The target was a winged helix DNA-binding domain-containing protein from Microbacteriaceae: MTLAPQHPRHRLDDLLQNAVRFSIMAALDRATTLGFREVRDAVEITDSALSKQVSALEAAGYLSVGKSFAGKMPRTSLTMTTEGRSAWRSHLAALREIAGIPD

The starting binder was an antibody Fv, its heavy chain (HC) and light chain (LC) each numbered sequentially: VH: QVQLQESGAGLVKPSETLSLTCGVAGGSISGYTWSWIRQPPGKGLEWIGEIDHSGSTYYNPSLKSRVTISVDTSKSQFSLKLSSVTAADTAVYYCARSADGYDSDGLFQYWGQGTLVTVSS VL: DIQMTQSPSILSASVGDRVTITCRASQSIDGYLAWYQQKPGKAPTLVIYDASYLQSGVPSRFSGTESGTEFTLTISSLQPDDFATYYCQQYYSDVLTFGQGTKLEIK

The two are predicted to dock like this:
Amino acid sequence: MTLAPQHPRHRLDDLLQNAVRFSIMAALDRATTLGFREVRDAVEITDSALSKQVSALEAAGYLSVGKSFAGKMPRTSLTMTTEGRSAWRSHLAALREIAGIPD
Amino acid sequence: QVQLQESGAGLVKPSETLSLTCGVAGGSISGYTWSWIRQPPGKGLEWIGEIDHSGSTYYNPSLKSRVTISVDTSKSQFSLKLSSVTAADTAVYYCARSADGYDSDGLFQYWGQGTLVTVSS
Amino acid sequence: DIQMTQSPSILSASVGDRVTITCRASQSIDGYLAWYQQKPGKAPTLVIYDASYLQSGVPSRFSGTESGTEFTLTISSLQPDDFATYYCQQYYSDVLTFGQGTKLEIK
Repeated sequence: MTLAPQHPRHRLDDLLQNAVRFSIMAALDRATTLGFREVRDAVEITDSALSKQVSALEAAGYLSVGKSFAGKMPRTSLTMTTEGRSAWRSHLAALREIAGIPD
Repeated sequence: QVQLQESGAGLVKPSETLSLTCGVAGGSISGYTWSWIRQPPGKGLEWIGEIDHSGSTYYNPSLKSRVTISVDTSKSQFSLKLSSVTAADTAVYYCARSADGYDSDGLFQYWGQGTLVTVSS
Repeated sequence: DIQMTQSPSILSASVGDRVTITCRASQSIDGYLAWYQQKPGKAPTLVIYDASYLQSGVPSRFSGTESGTEFTLTISSLQPDDFATYYCQQYYSDVLTFGQGTKLEIK
């Protein structure tokens, strides 16, 4: 929390300043739901790295981990939450203001 | 860092129960899926079954009626019992842990060294 | 059950050769395919997972590909350490199955 008027950097989300987490959220913003492996391939990281980042984003409430089904086996899906989308949009707005880019 | 070691009798009489234990060192036994795989001499690999972190078991249908897999978290061990054995059950038996991460159940990242169990009178 | 059929059963090759081992699944397995290497008297070791991802510590001369239900393991320049038996294994279904193996021998 910050009181106005403060520099827009104070509205940046600490979790989303990490480039990998930013990239994960960007992929999920463009899609309703993606499989774990789809996100891994899109962001070009290892399974281990994605697992750690997913855990961090899930703990913050920015994404939810669910199951989709292909045949008999559940498969992991990742969905941006309403809270995550709000945080994403706020973070982008702060970045645009810092960079002087019109909305 | 995780090390697995099979132990148990190397000779079992026909119609008796094969019993093996896998000791787990260098990591937690809780929170993982643990499997048994076997390999008859000179032949390929056959999955026997597994036990997941919730205690649920999944067995190869060809063996299901004869297999019991269990875990003892206090001893950092999990075990295999295979009842009513015949000469066809002679094999090297491996214990294994699944890989970390999502959707990696059934991907065997860590293996024990294997133990030969011979079924013979 | 999903059957995994490997070919060839035995492959003879020389150091420096490019070799390819094939595994065919009896149905779609959505890339849930592993390759293992096993040397005599030793446990298998994981080489490739998710059809094409290299396990940590595995040399970059190993690669995997997927086309429909056909999967390949390729060694781009065969080294002495690579002579072993190779197994594919699907982990798409809750009943796990292996290919019958391919023995890679020195020519």

All structures and outcomes came from computation, and none was measured by experiment.

The first candidate changed HC Asp105 to Glu in CDR-H3. The starting design had no reliable placement on the target, so the aspartate's contacts were unknown. When this mutation was modeled, the complex was stabilized. Glu105 rested against target Pro74, perhaps because an extra methylene gave it more reach with the same charge. This design became the parent, the best so far and the base for further mutations.

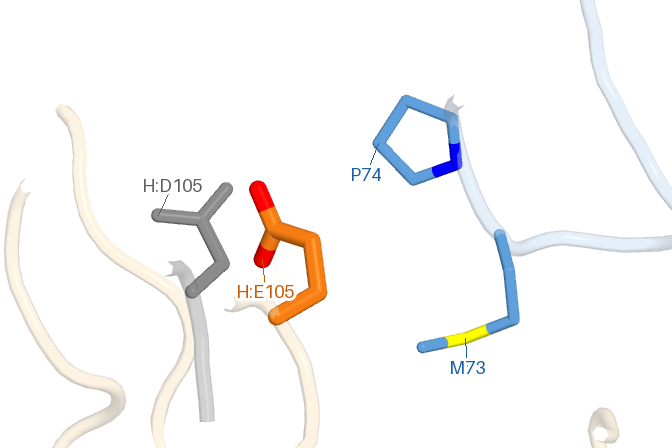
HC Asp105 to Glu beside target Met73 and Pro74, with the old side chain gray, the new one orange and target residues blue. In every panel, a dashed line is a polar contact in that particular model; the text counts only contacts that most of the models share.

The second candidate combined HC Asp100 to Trp, LC Tyr32 to Ile and LC Asp94 to Gly. Asp100 had no consistent partner, Tyr32 lay against target Arg37 and Arg75 and hydrogen-bonded to the latter, and Asp94 touched target Gly71 and hydrogen-bonded with Lys72. This variant was a weaker predicted binder than the parent. Trp100 reached target Asp47, but Ile32 kept only Arg37 and Gly94 merely grazed Met73. The salt bridge from HC Glu50 to target Lys72 also disappeared. The lost polar contacts probably outweighed the gains.

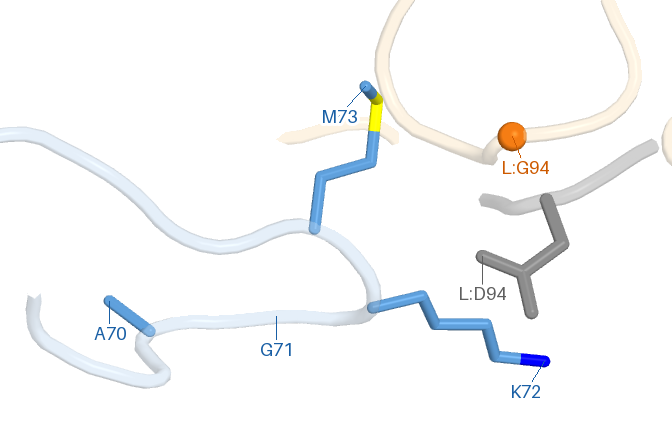
LC Asp94 to Gly beside target Ala70, Gly71, Lys72 and Met73.

Next, HC Asp100 to Glu was assessed alone, lengthening a CDR-H3 residue with no lasting hold on the target. Predicted binding was weaker than the parent's. The binder could not be placed reliably, and the contacts did not explain why so conservative a mutation hurt.

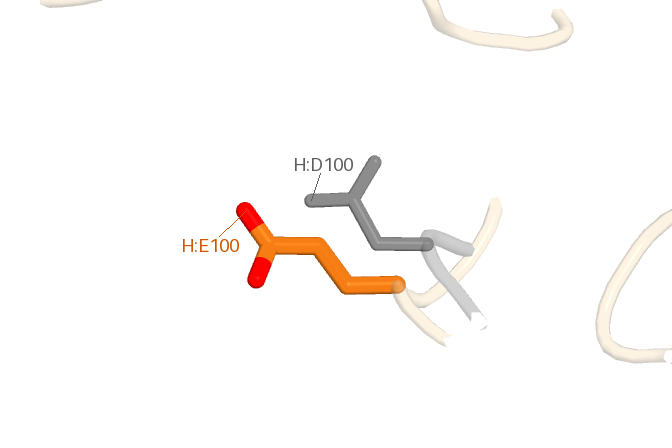
HC Asp100 to Glu, with no target residue close enough to draw.

The fourth candidate changed HC Tyr58 to Arg in CDR-H2, where the ring leaned on target Lys72. With arginine swapped in, the design was expected to bind much like the parent, which was retained. Arg58 only brushed target Met73. Elsewhere, the HC Glu50 salt bridge and some packing were lost, possibly offset by a new backbone hydrogen bond between LC Tyr91 and target Arg75.

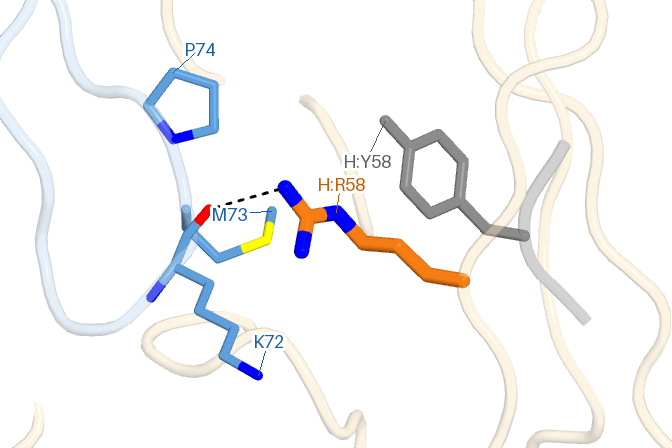
HC Tyr58 to Arg beside target Lys72, Met73 and Pro74.

LC Tyr49 to Lys, LC Asp50 to Glu and LC Tyr92 to Trp came together. Framework residue Tyr49 hydrogen-bonded to target Asp47, Asp50 in CDR-L2 formed salt bridges with target Arg37 and Arg40, and Tyr92 made a backbone hydrogen bond to target Arg75. When these mutations were modeled, the complex was destabilized. No dependable arrangement emerged. The charges looked complementary, so altered geometry may have been the problem, but no single mutation could be blamed.

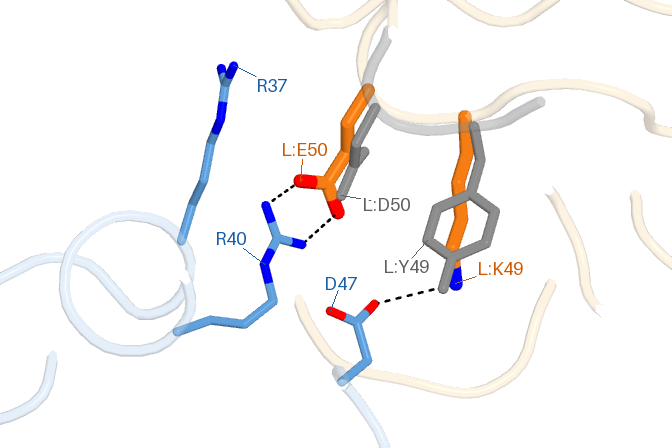
LC Asp50 to Glu and LC Tyr49 to Lys beside target Arg37, Arg40 and Asp47.

The sixth candidate changed HC Gly101 to Tyr, at a CDR-H3 position with no regular target contact. This variant was predicted to be a weaker binder than the parent. Its position on the target was uncertain, leaving no contacts to explain the result.

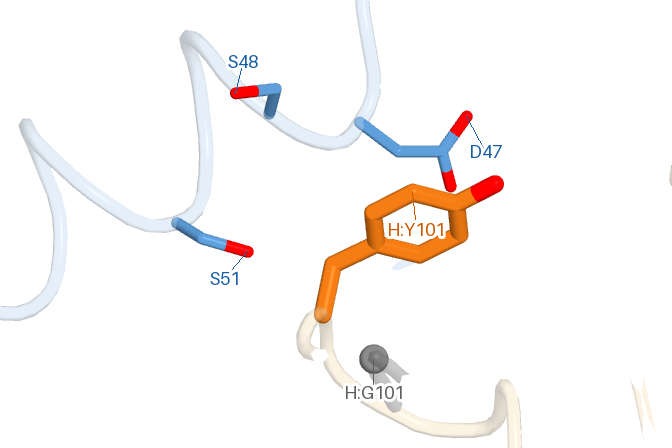
HC Gly101 to Tyr beside target Asp47, Ser48 and Ser51.

The seventh candidate carried HC Thr33 to Tyr, HC Glu105 to Pro and LC Tyr32 to Leu. Thr33 had no stable partner, Glu105 touched target Pro74, and Tyr32 engaged target Arg37 and Arg75. Its binding, assessed computationally, was far weaker than the parent's. No trustworthy complex was found. Proline may have constrained CDR-H3, and leucine lacked the tyrosine's ring and hydroxyl, but these effects were not separated.

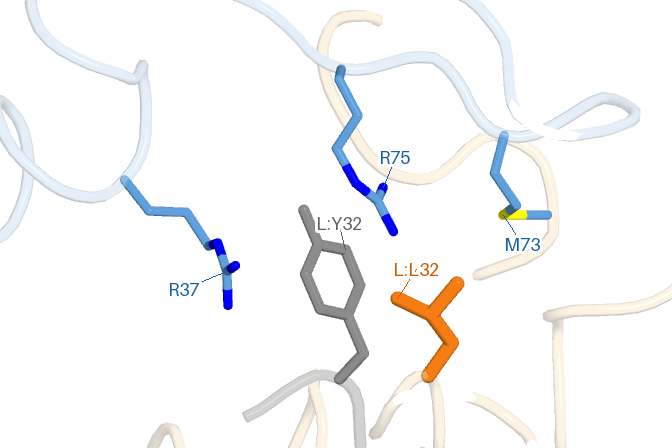
LC Tyr32 to Leu beside target Arg37, Met73 and Arg75.

HC Gly101 to Trp was then paired with LC Ser93 to Tyr. The glycine had no steady partner, and the serine, in CDR-L3, skimmed target Lys72 and Met73. With both swapped in, predicted binding ended up about level with the parent's, and neither was carried forward. Trp101 lay against target Phe36, Asp47 and Ser48, its neighbor HC Tyr102 gained target Val54 and Val65, and Tyr93 met Lys72. Losing HC contacts with target Lys72 and Pro74 may have offset these gains.

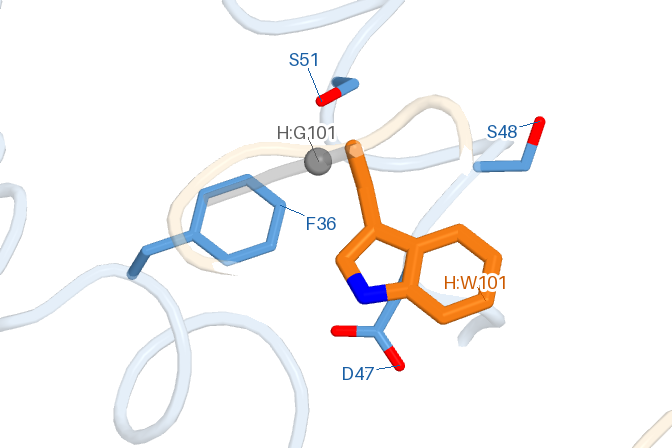
HC Gly101 to Trp beside target Phe36, Asp47, Ser48 and Ser51.

The ninth candidate joined HC Asp52 to Asn, LC Ser93 to Gly and LC Leu96 to Trp. Asp52 made no persistent contact, while both LC residues lightly touched target Lys72, and Ser93 also Met73. Modeling these mutations destabilized the complex. The binding mode was unresolved, so crowding by tryptophan or loosening of CDR-L3 by glycine remained only possibilities.

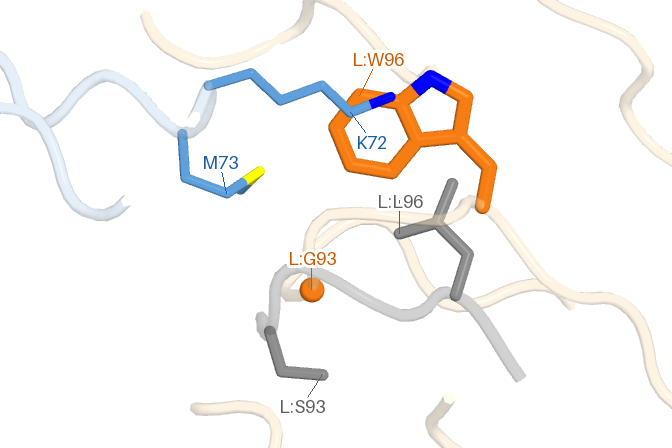
LC Leu96 to Trp and LC Ser93 to Gly beside target Lys72 and Met73.

HC Thr33 to Tyr, HC Ala99 to Ser and HC Asp100 to Glu followed, all at positions without steady target partners. The variant was a weaker computed binder than the parent. It found no convincing placement. Contacts offered no explanation, although Asp100 to Glu had already been unfavorable alone.

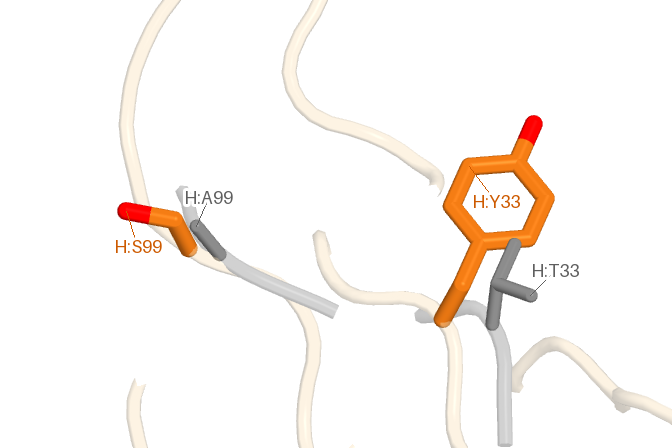
HC Thr33 to Tyr and HC Ala99 to Ser, with no target residue close enough to draw.

The eleventh candidate paired HC Gly101 to Trp with LC Tyr91 to Met. The glycine lacked a regular contact, and Tyr91, in CDR-L3, just grazed target Arg37 and Met73. When this pair was assessed, predicted binding was far stronger than the parent's, and the candidate became the new parent. Trp101 again covered target Phe36, Asp47 and Ser48, HC Tyr102 reached Val54 and Val65, and Met91 made a backbone hydrogen bond to target Arg75. The HC contacts with target Lys72 and Pro74 were lost again, so they appeared dispensable. Broader hydrophobic packing probably helped, but the same tryptophan had brought no net gain alongside LC Tyr93, suggesting that the accompanying LC mutation mattered.

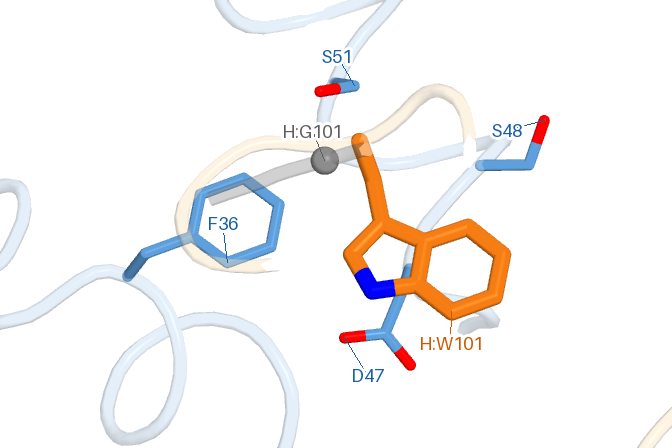
HC Gly101 to Trp among target Phe36, Asp47, Ser48 and Ser51.

On this parent, LC Tyr32 to Leu was tried alone, replacing the CDR-L1 ring that lay against target Arg37 and Arg75. With leucine swapped in, the design ended up a far weaker predicted binder. It no longer had a well-defined position. A flat aromatic ring can stack with arginine's guanidinium group, and a branched aliphatic side chain probably could not substitute.

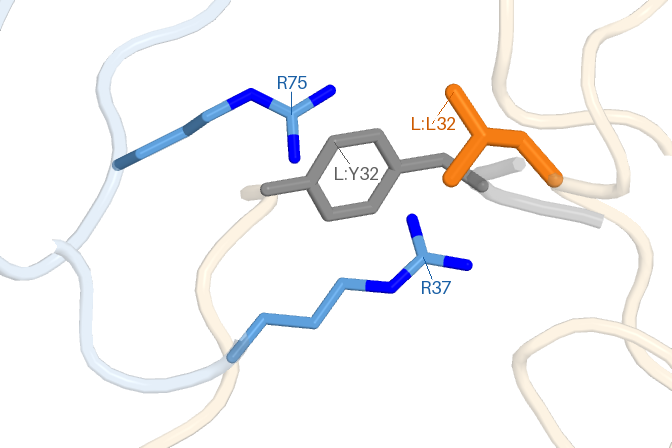
LC Tyr32 to Leu beside target Arg37 and Arg75.

The next candidate combined HC Tyr102 to Met and LC Leu96 to Met. Tyr102 contacted target Phe36, Ser51, Val54, Val65 and Thr76, with a backbone hydrogen bond to Ser51, while Leu96 scarcely reached target Met73. When both were modeled, the complex was essentially unaffected, and the parent stayed. Met102 kept Phe36, Val54, Thr76 and the backbone bond, and Met96 settled against Met73. Methionine seemed an adequate hydrophobic substitute, although a gain at one site could have hidden a loss at the other.

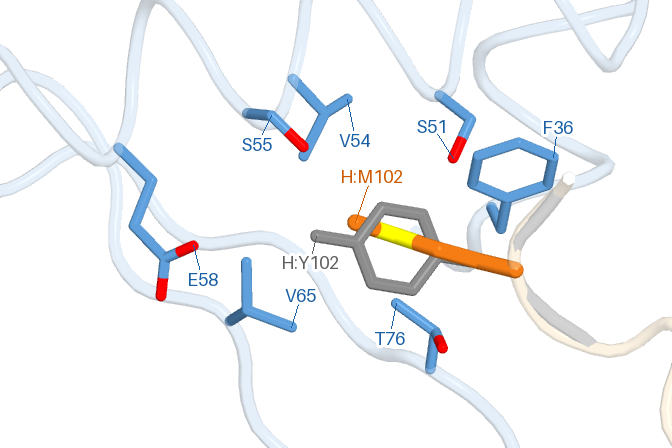
HC Tyr102 to Met among target residues including Phe36, Ser51, Val54, Val65 and Thr76.

HC Trp101 to Ile replaced the ring that covered target Phe36, Asp47 and Ser48. This variant was a far weaker binder than the parent in the predictions. Ile101 retained only Asp47, and HC Tyr102 lost target Val54 and Val65. The broad indole apparently both supplied its own contacts and helped position its neighbor.

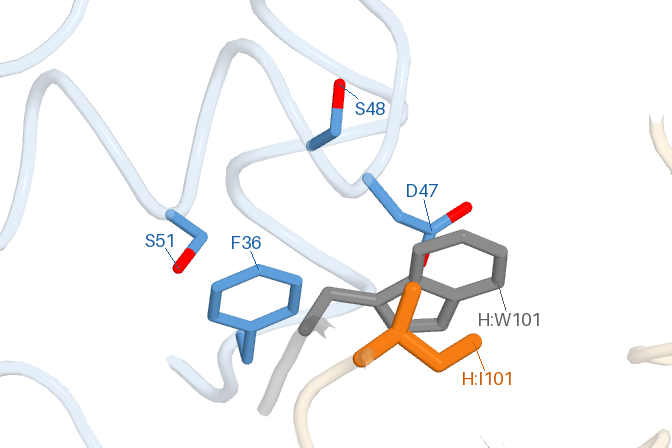
HC Trp101 to Ile beside target Phe36, Asp47, Ser48 and Ser51.

The fifteenth candidate carried HC Tyr102 to Ser, LC Tyr32 to Glu and LC Tyr53 to Asp. Tyr102 occupied the target patch around Phe36 and Val54, Tyr32 lay against target Arg37 and Arg75, and Tyr53 touched target Arg40 and hydrogen-bonded to Asp41. Its computed binding was far weaker than the parent's. No credible placement remained. Removing three rings probably cost packing that negative charges near the arginines could not replace.

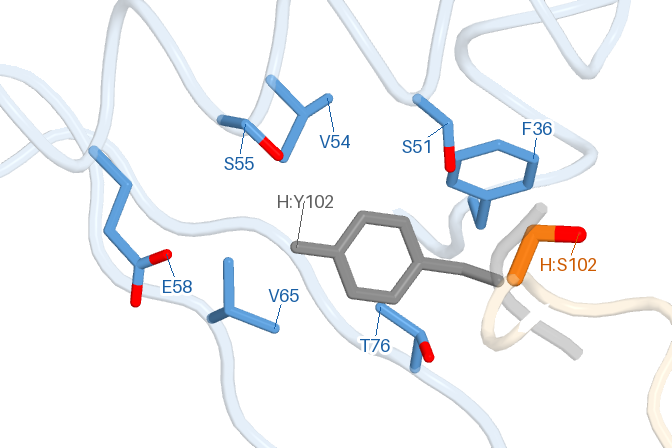
HC Tyr102 to Ser, with the variant overlaid on the parent's pose, near target Phe36, Ser51, Val54, Val65 and Thr76.

LC Tyr32 to Leu, LC Tyr53 to Glu and LC Asp94 to Glu came next. Between them, the tyrosines engaged target Arg37, Arg40, Asp41 and Arg75, while Asp94 now only brushed Lys72 and Met73. Swapping these in left a far weaker predicted binder. Leu32 touched target Met73 instead of the arginines, neither glutamate found a lasting partner, and LC Asp30 and Met91 lost their backbone hydrogen bonds to the target. The leucine, already very costly alone, could have accounted for much of this.

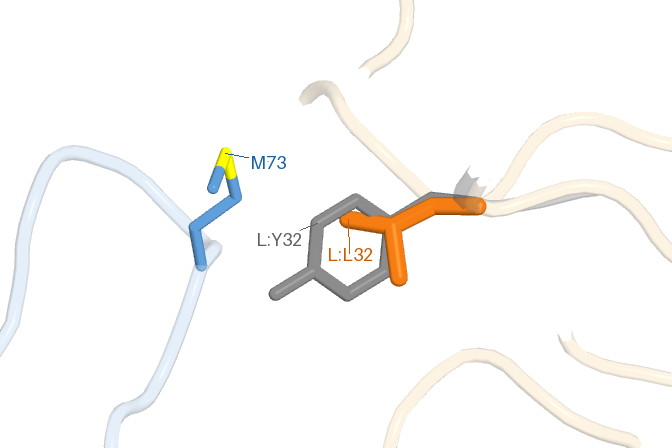
LC Tyr32 to Leu near target Met73, with the parent overlaid on the new pose.

The seventeenth candidate combined HC Glu105 to Asp with LC Tyr32 to Thr. In this parent Glu105 had no consistent contact, whereas Tyr32 rested on target Arg37 and Arg75. When the pair was modeled, the complex was greatly destabilized. Its geometry was uncertain. Loss of the ring was a likely cause, although undoing the first mutation may have contributed.

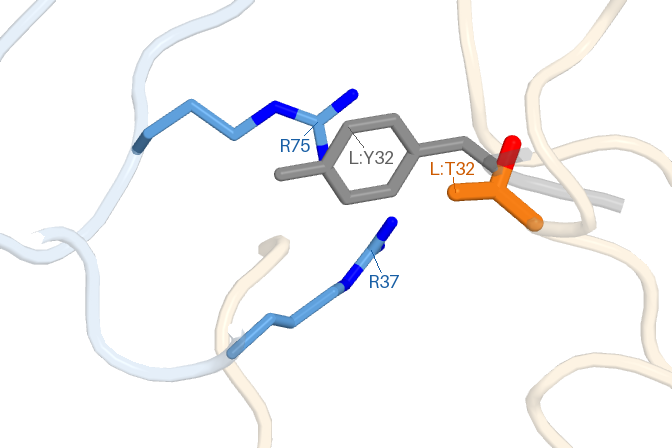
LC Tyr32 to Thr beside target Arg37 and Arg75.

Another candidate joined HC Tyr58 to Arg, LC Asp30 to Glu and LC Leu96 to Phe. Tyr58 no longer had a steady partner, Asp30 made a salt bridge and a backbone hydrogen bond with target Arg37, and Leu96 grazed target Met73. This variant was a stronger predicted binder than the parent and replaced it. Phe96 and HC Glu105 pressed against Met73, which Arg58 lightly touched. Glu30 kept the backbone bond but not the salt bridge, and LC Tyr92 gained a backbone hydrogen bond to target Arg75. Better enclosure of the hydrophobic methionine was a plausible reason, though no mutation could be credited alone.

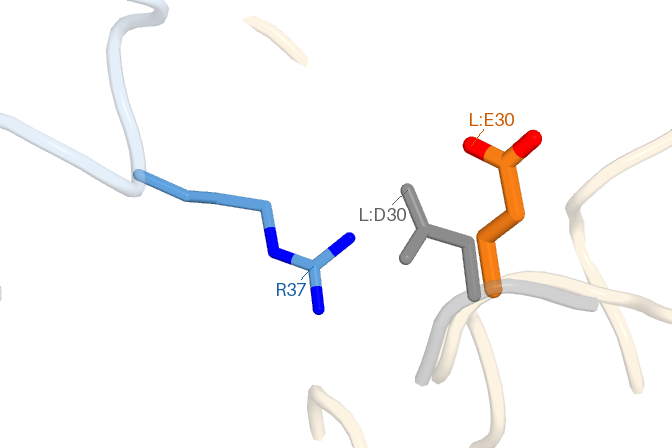
LC Asp30 to Glu beside target Arg37.

That candidate was the best overall, with far stronger predicted binding than the start and a moderately confident interface. It carried HC Tyr58 to Arg, Gly101 to Trp and Asp105 to Glu, together with LC Asp30 to Glu, Tyr91 to Met and Leu96 to Phe.

Its sequence was: VH: QVQLQESGAGLVKPSETLSLTCGVAGGSISGYTWSWIRQPPGKGLEWIGEIDHSGSTRYNPSLKSRVTISVDTSKSQFSLKLSSVTAADTAVYYCARSADWYDSEGLFQYWGQGTLVTVSS VL: DIQMTQSPSILSASVGDRVTITCRASQSIEGYLAWYQQKPGKAPTLVIYDASYLQSGVPSRFSGTESGTEFTLTISSLQPDDFATYYCQQMYSDVFTFGQGTKLEIK

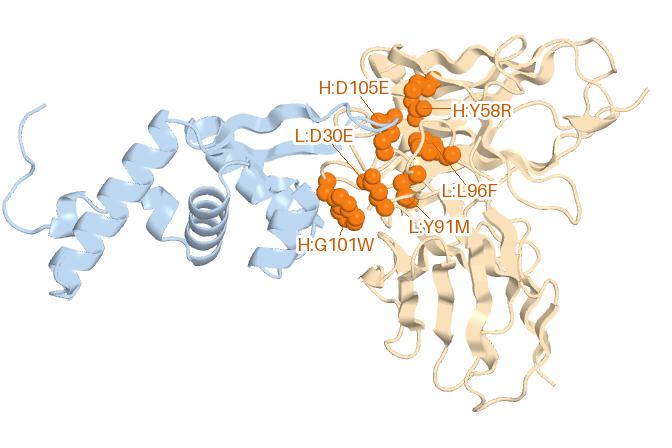
The whole final complex, with the target pale blue, the binder pale orange and side chains that differ from the start as orange spheres.

Overall, the predictions favored large hydrophobic side chains in CDR-H3: tryptophan at HC 101 over target Phe36, Asp47 and Ser48, and tyrosine, or possibly methionine, at HC 102 toward target Val54. Beside them, HC Asp103 hydrogen-bonded to target Thr76. The target's arginines were best met by rings and polar groups together, with LC Tyr32 on Arg37 and Arg75, LC Tyr53 on Arg40, LC Asp50 forming salt bridges with Arg37 and Arg40, and backbone hydrogen bonds from LC 30, 91 and 92. Around target Met73, the favored design offered packing from LC Phe96, LC Asp94 and HC Glu105.

The predictions most consistently disfavored replacing LC Tyr32, since every candidate with a nonaromatic residue there fared worse. They also argued against isoleucine or tyrosine at HC 101, glutamate at HC 100, and trading interface tyrosines for acids merely because target arginines lay nearby.